Interviewer: The target is a PEGA domain-containing protein from Pseudomonadota, possibly just one domain: MNKGVTLLLVTGAFIGSMLTEGCTQMPTEKQSVSDMRPQISFKADGNRAQSSRVIVDGLDMGVVSDFIDGKSAVRVLPGTHIVSVISDTGVLLTEKVYLGDGVSRSFIVK

The starting binder is a nanobody, numbered sequentially along its chain: EVQLVESGGGLVQPGGSLRLSCAASGFSISSVLAIGWVRRAPGKGEELVAYIIIKYGLTDYADSVKGRFTISADISKNTAYLQMNSLRVEDTAVYYCAKANLGQRGSFDHWGQGTLVTVSS

Predicted starting complex, target first:
Amino acid sequence: MNKGVTLLLVTGAFIGSMLTEGCTQMPTEKQSVSDMRPQISFKADGNRAQSSRVIVDGLDMGVVSDFIDGKSAVRVLPGTHIVSVISDTGVLLTEKVYLGDGVSRSFIVK
Amino acid sequence: EVQLVESGGGLVQPGGSLRLSCAASGFSISSVLAIGWVRRAPGKGEELVAYIIIKYGLTDYADSVKGRFTISADISKNTAYLQMNSLRVEDTAVYYCAKANLGQRGSFDHWGQGTLVTVSS
């Protein structure tokens, strides 16, 4: 309902910029600029690690295999985050990290 | 039927303490991934101030409240708590309790109605 999206990933805050009438003729296709938000990804071998859940700041982001280094990433707001990976049998990883804009961090899940 | 009801808010002086409660009904808090406390101050967005991953007892806090706030849960009472110490004027906000589940990506799926905390010098 309200902000049912990820607290860290999605805020539809871009609406206002299109309303400034005037000279914001969108430069051709500049809307595809790179997302500079911090990125979190994982390196994992084996089915248990790859099927484990990725938890960022208490929210379930999906499975490790969705965010393999070099292929995809969780985007978060700049700042300090707790990154956890939880399997059926327990916590495989939990780390507190500071991530700034443009930073990519990869975690090894064993 | 799924409900989270916050209580314990009120007016307090800077340096004071309050304990917020989040009573759950319609589900067991032992079955969720996490319970979080989110606050909304006038003119500001939402801030996740604390959360607990219930099954593992893993907790964390926003930097703005670390060392002053403590989240906990009492499964036998089906209730989560936020102990707020050394309160400051900037802690004034409506505080919401919310739950998150495994498999429901990126969001809290139920929220309470909020309890107002006012810290007034």
């Amino acid at each position: 309902m309200n902000k049912g999206v990820t607290l860290l990933l999605v805020t539809g805050a871009f609406i206002g910029s299109m309303l400034t009438e005037g000279c914001t003729q969108m430069p051709t296709e500049k809307q595809s600029v790179s997302d500079m938000r911090p990125q979190i990804s994982f390196k994992a071998d084996g089915n248990r690690a790859q099927s484990s859940r990725v938890i960022v700041d208490g929210l379930d982001m999906g499975v490790v295999s969705d965010f393999i280094d070099g292929k995809s990433a969780v985007r978060v707001l700049p700042g300090t985050h707790i990154v956890s990976v939880i399997s059926d049998t327990g916590v495989l990883l939990t780390e507190k990290v500071y991530l700034g804009d443009g930073v990519s961090r990869s975690f090894i899940v064993k | 039927e799924v409900q989270l009801v916050e209580s314990g808010g009120g007016l307090v002086q800077p340096g004071g303490s309050l304990r917020l409660s989040c009573a759950a009904s319609g589900f067991s808090i032992s079955s969720v991934l996490a319970i979080g406390w989110v606050r909304r101050a006038p003119g500001k967005g939402e801030e996740l101030v604390a959360y607990i991953i219930i099954k593992y007892g893993l907790t964390d806090y926003a930097d703005s409240v670390k060392g002053r706030f403590t989240i906990s849960a009492d499964i036998s009472k089906n209730t989560a708590y936020l102990q707020m110490n050394s309160l400051r004027v900037e802690d004034t906000a409506v505080y919401y309790c919310a739950k998150a589940n495994l498999g429901q990506r990126g969001s809290f799926d139920h929220w309470g109605q909020g309890t107002l905390v006012t810290v007034s010098s």

Where is the site?

Designer: Mainly on the target's strands, around residues 53 to 61 and 80 to 96. All structures and binding outcomes here are computed, not measured.

Interviewer: The first trial changes Y to D at position 51 and G to Y at position 106. Y51, in CDR2, rests against target D57 and G58; G106, in CDR3, hydrogen-bonds to target D60, backbone to backbone. Positive, negative or null for affinity?

Designer: Negative, the prediction says. No reliable pose emerges, and either replacement could be responsible.

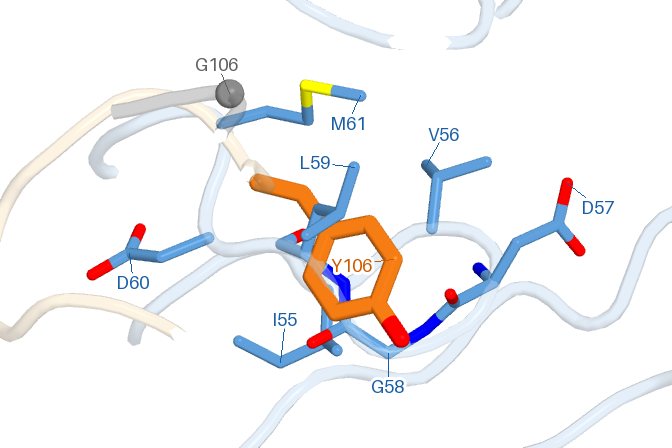
G to Y at position 106, overlaid on the baseline pose, with the old side chain gray, the new orange, and target residues including L59 and D60 blue. Here and below, any dashes link polar atoms that lie close in one sampled model; the description keeps to bonds found in a majority of the models.

Interviewer: How does G to H at position 106 alone, at that same backbone bond, compare with the baseline?

Designer: It falls short in predicted affinity, with no dependable pose. Glycine may let the backbones approach more closely than a side chain allows.

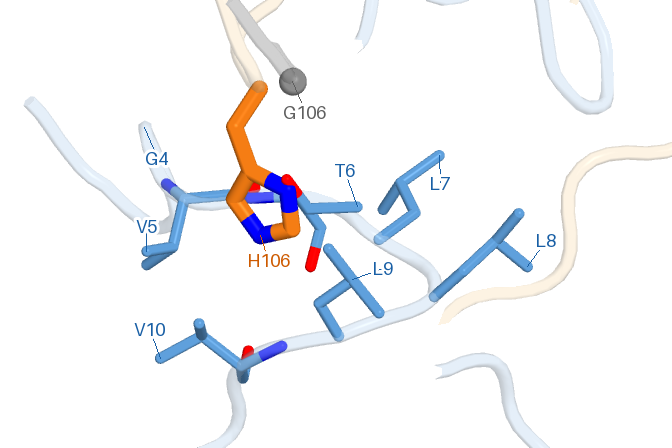
G to H at position 106, overlaid on the baseline pose near target T6, L7 and L8.

Interviewer: Take G to K at position 103 with G to P at position 106. Both glycine backbones bond to target D60. What is the impact?

Designer: Predicted binding strength decreases, and the placement is uncertain. Proline restricts the backbone and lacks an amide hydrogen, which could matter, but lysine may contribute.

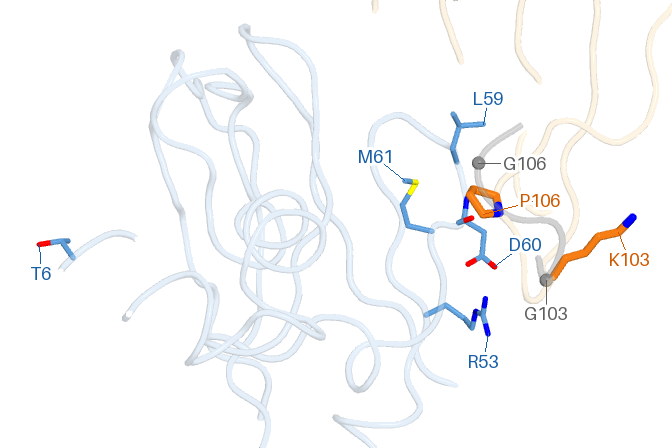
G to K at position 103 and G to P at position 106, near target R53 and D60.

Interviewer: Next, R to A at position 105 with G to Y at position 106. Beside G106's backbone bond, R105 touches target M61 and G62, forms a salt bridge with D66, and lies near positive R53. Verdict?

Designer: Strongly detrimental, as modelled, with no convincing pose. Losing the salt bridge may compound crowding at 106.

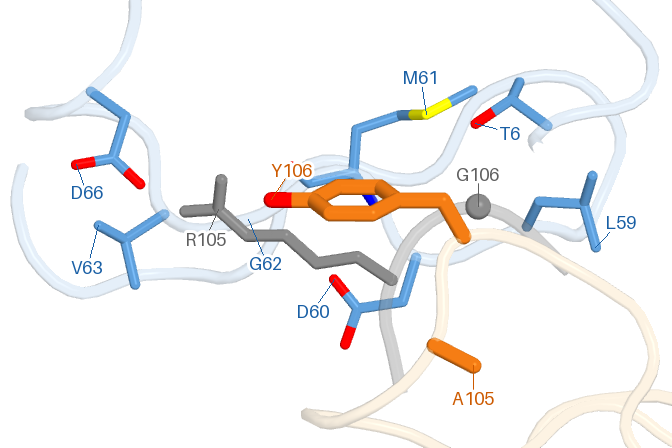
R to A at position 105 and G to Y at position 106, overlaid on the baseline pose near target D60, M61 and D66.

Interviewer: S28, in CDR1, has no consistent target contact. Does S to T at position 28 gain binding?

Designer: No, predicted binding is about the same. Threonine finds no steady partner either. Binder L48 and I53 lose contact with target L7 and I86, respectively, at no apparent cost. The start remains the baseline.

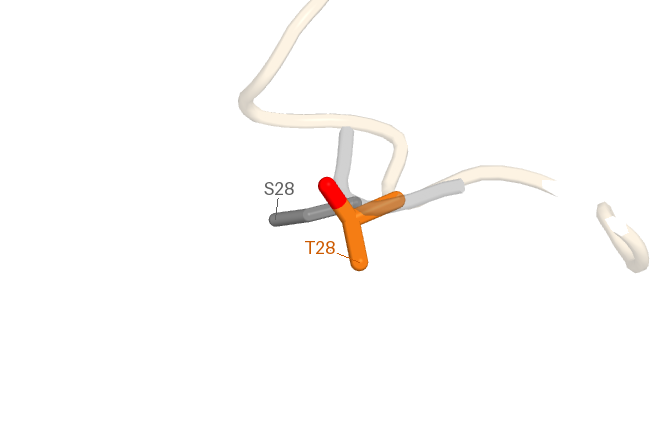
S to T at position 28, with no target residue close enough to draw.

Interviewer: L102, in CDR3, leans on target R53. How would you rate L to K at position 102?

Designer: Negative for expected affinity. The pose is unresolved, but lysine's positive charge plausibly repels that arginine.

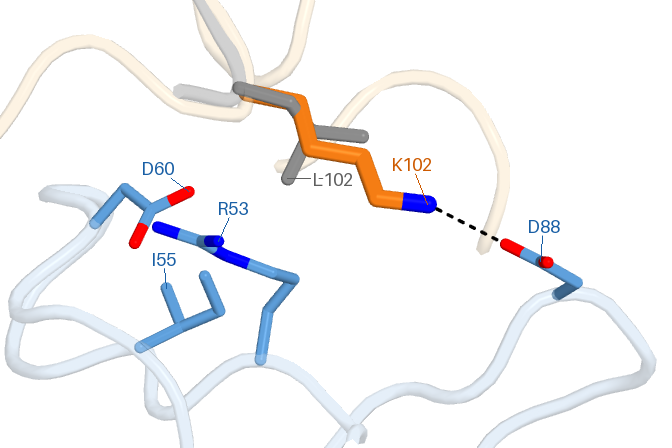
L to K at position 102, near target R53, I55 and D60.

Interviewer: A100, also in CDR3, grazes target G58 and L59. How does A to K at position 100 compare?

Designer: It is predicted to fall far short, without a reliable pose. A long, charged side chain probably cannot fit where alanine's methyl sits.

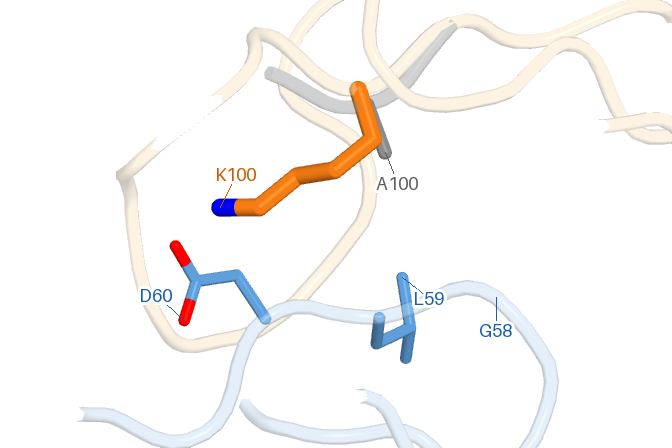
A to K at position 100, overlaid on the baseline pose near target G58, L59 and D60.

Interviewer: Now Y to F at position 51 with Q to G at position 104. Y51 contacts target D57 and G58, while Q104 brushes target D60. What happens to binding strength?

Designer: It increases in the prediction, and both replacements enter the baseline. F51 keeps tyrosine's contacts and adds target I82; G104 still only brushes target D60. The pose shifts: binder I53 trades target I86 for G58, binder Y56 leaves target G90, and binder R105 moves away from target R53 and gains a backbone bond with target D60. Dropping the hydroxyl may suit nonpolar I82, and glycine may relax CDR3, but neither effect is isolated.

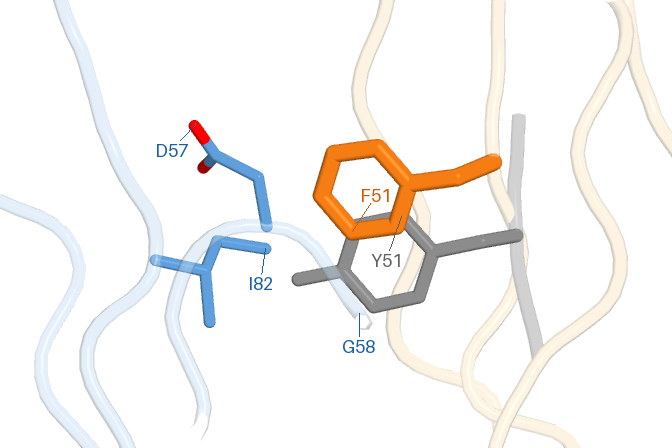
Y to F at position 51, near target D57, G58 and I82.

Interviewer: Y56, in CDR2, lies against target I86 and V91, and G106 still bonds to target D60. Verdict on Y to F at position 56 with G to I at position 106?

Designer: Strongly detrimental to computed binding, with no settled pose. That fits a need for glycine at 106, though the lost hydroxyl could also matter.

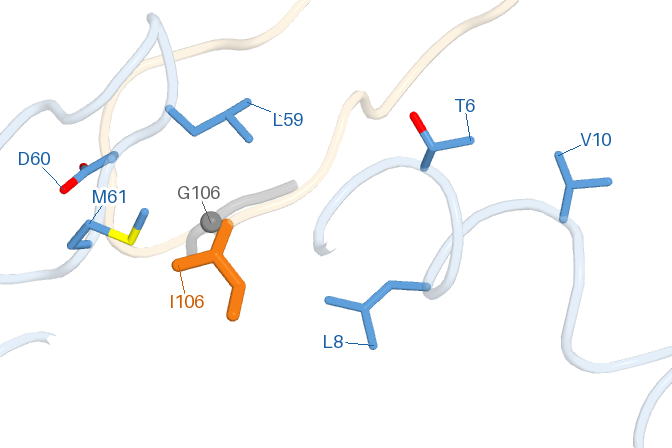
G to I at position 106, near target L59, D60 and M61.

Interviewer: I53, in CDR2, now meets target G58. Does I to N at position 53 gain binding?

Designer: No, a large loss is predicted, and no trustworthy pose remains. A polar amide probably substitutes poorly for hydrophobic packing here.

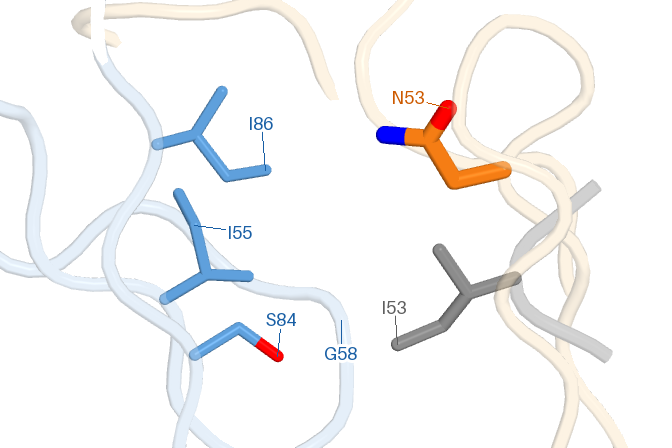
I to N at position 53, near target I55, G58 and I86.

Interviewer: Binder L58, in CDR2, presses against target I82. Rate L to I at position 58.

Designer: Strongly positive for predicted affinity, so it joins the baseline. The pose shifts, and isoleucine only skims target I82, S84 and T94. These light contacts don't explain the gain; branching nearer the backbone might help seat CDR2.

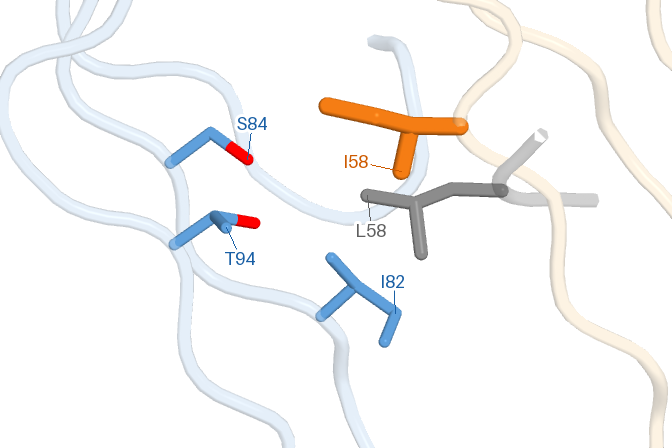
L to I at position 58, near target I82, S84 and T94.

Interviewer: I29, in CDR1, has no steady contact, and S107, in CDR3, grazes target L59. How does I to L at position 29 with S to R at position 107 compare?

Designer: It outperforms the baseline in modelled affinity, and both carry forward. L29 still lacks a stable partner, while R107 lightly touches target T6 and L59. The contacts reveal neither the reason nor which replacement helps.

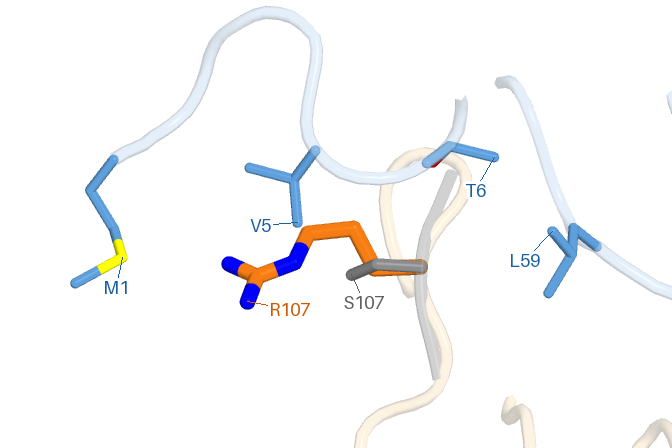
S to R at position 107, near target T6 and L59, with the old binder overlaid on the new pose.

Interviewer: Consider F to Y at position 51 with L to I at position 102. F51 contacts target D57, G58 and I82; L102 contacts target R53. The impact?

Designer: Predicted binding strength decreases. I102 keeps its partner, but Y51 loses target I82, which binder I58 meets more closely in a shifted pose. The hydroxyl may be unwelcome, though position 102 could share the blame.

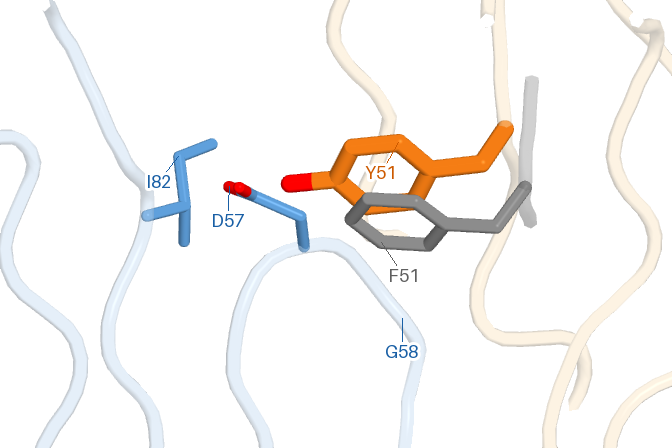
F to Y at position 51, beside target D57, G58 and I82.

Interviewer: Binder I58 skims target I82, S84 and T94, and R107 skims target T6 and L59. Verdict on I to M at position 58 with R to N at position 107?

Designer: Highly detrimental, by prediction. M58 settles against target T94 alone, and N107 only grazes target L59. Losing isoleucine's shape, arginine's reach or both might account for it.

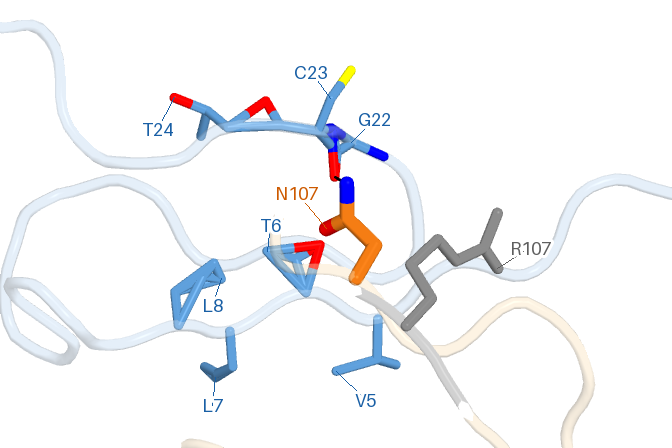
R to N at position 107, near target T6, L7 and L8.

Interviewer: In CDR3, R105 bonds to the backbone of target D60, and F108 covers target L59. Does R to L at position 105 with F to L at position 108 gain binding?

Designer: No, expected binding drops sharply. The pose shifts, yet both contacts persist, so they don't explain it. Arginine's charge or phenylalanine's broad ring may supply something leucine cannot.

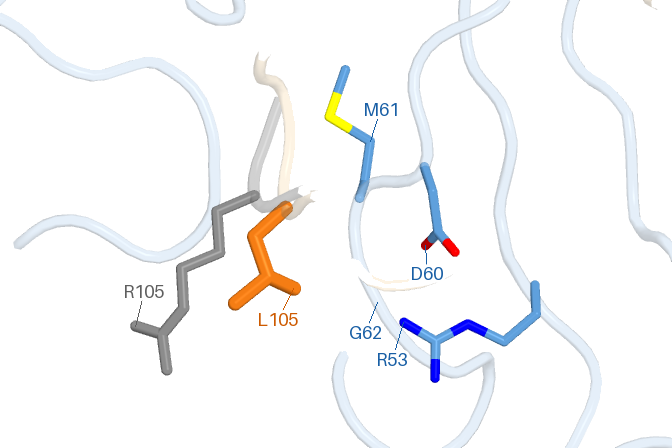
R to L at position 105, near target R53, D60 and M61, with the old binder overlaid on the new pose.

Interviewer: Rate F to Y at position 51 with G to S at position 104. F51 meets target D57, G58 and I82; G104 brushes target D60.

Designer: Strongly negative for computed affinity. Y51 again loses target I82, S104 still brushes target D60, and binder L33 gains contact with target L59. The drop exceeds that of the previous trial restoring tyrosine, hinting that glycine's flexibility matters at 104.

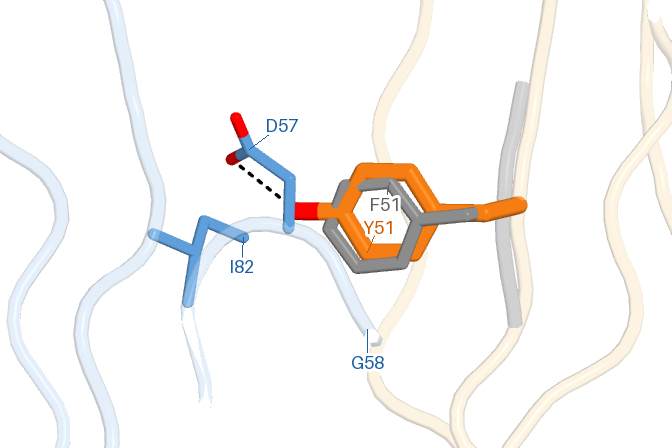
F to Y at position 51, with target D57, G58 and I82.

Interviewer: Which design is best overall?

Designer: The one carrying L29, F51, I58, G104 and R107, predicted to bind far better than the start: EVQLVESGGGLVQPGGSLRLSCAASGFSLSSVLAIGWVRRAPGKGEELVAFIIIKYGITDYADSVKGRFTISADISKNTAYLQMNSLRVEDTAVYYCAKANLGGRGRFDHWGQGTLVTVSS

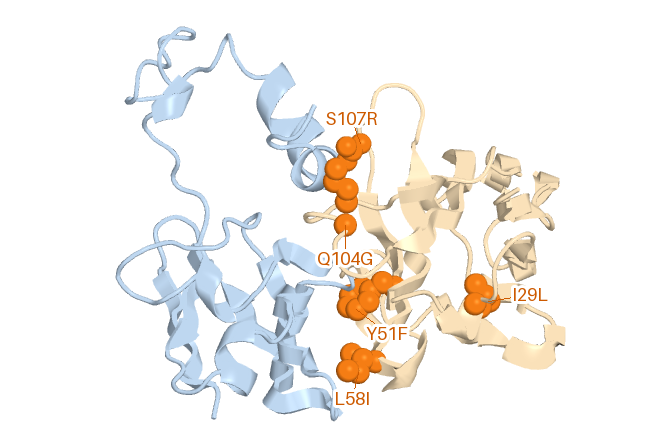
The whole complex, with the target pale blue, the binder pale orange, and side chains that differ from the start as orange spheres.

Interviewer: What does this target want from a binder?

Designer: The predictions favor a CDR3 whose backbone bonds to target D60 through G103, R105 and G106, flanked by L102 against target R53 and aromatic F108 against target L59. They also favor largely nonpolar packing from CDR2: F51 on target D57, G58 and I82, I53 on target G58, Y56 on target I86, G90 and V91, and isoleucine at 58. Binder L33 and A34 add packing, and binder D60 forms a salt bridge with target K96, though no trial tests those three.

Keep G104, L29 and R107, remembering that each arrives in a pair. The predictions argue against replacing glycine at 106, putting lysine at 100 or 102, or making 53 polar, and, less certainly, against a hydroxyl on the ring at 51.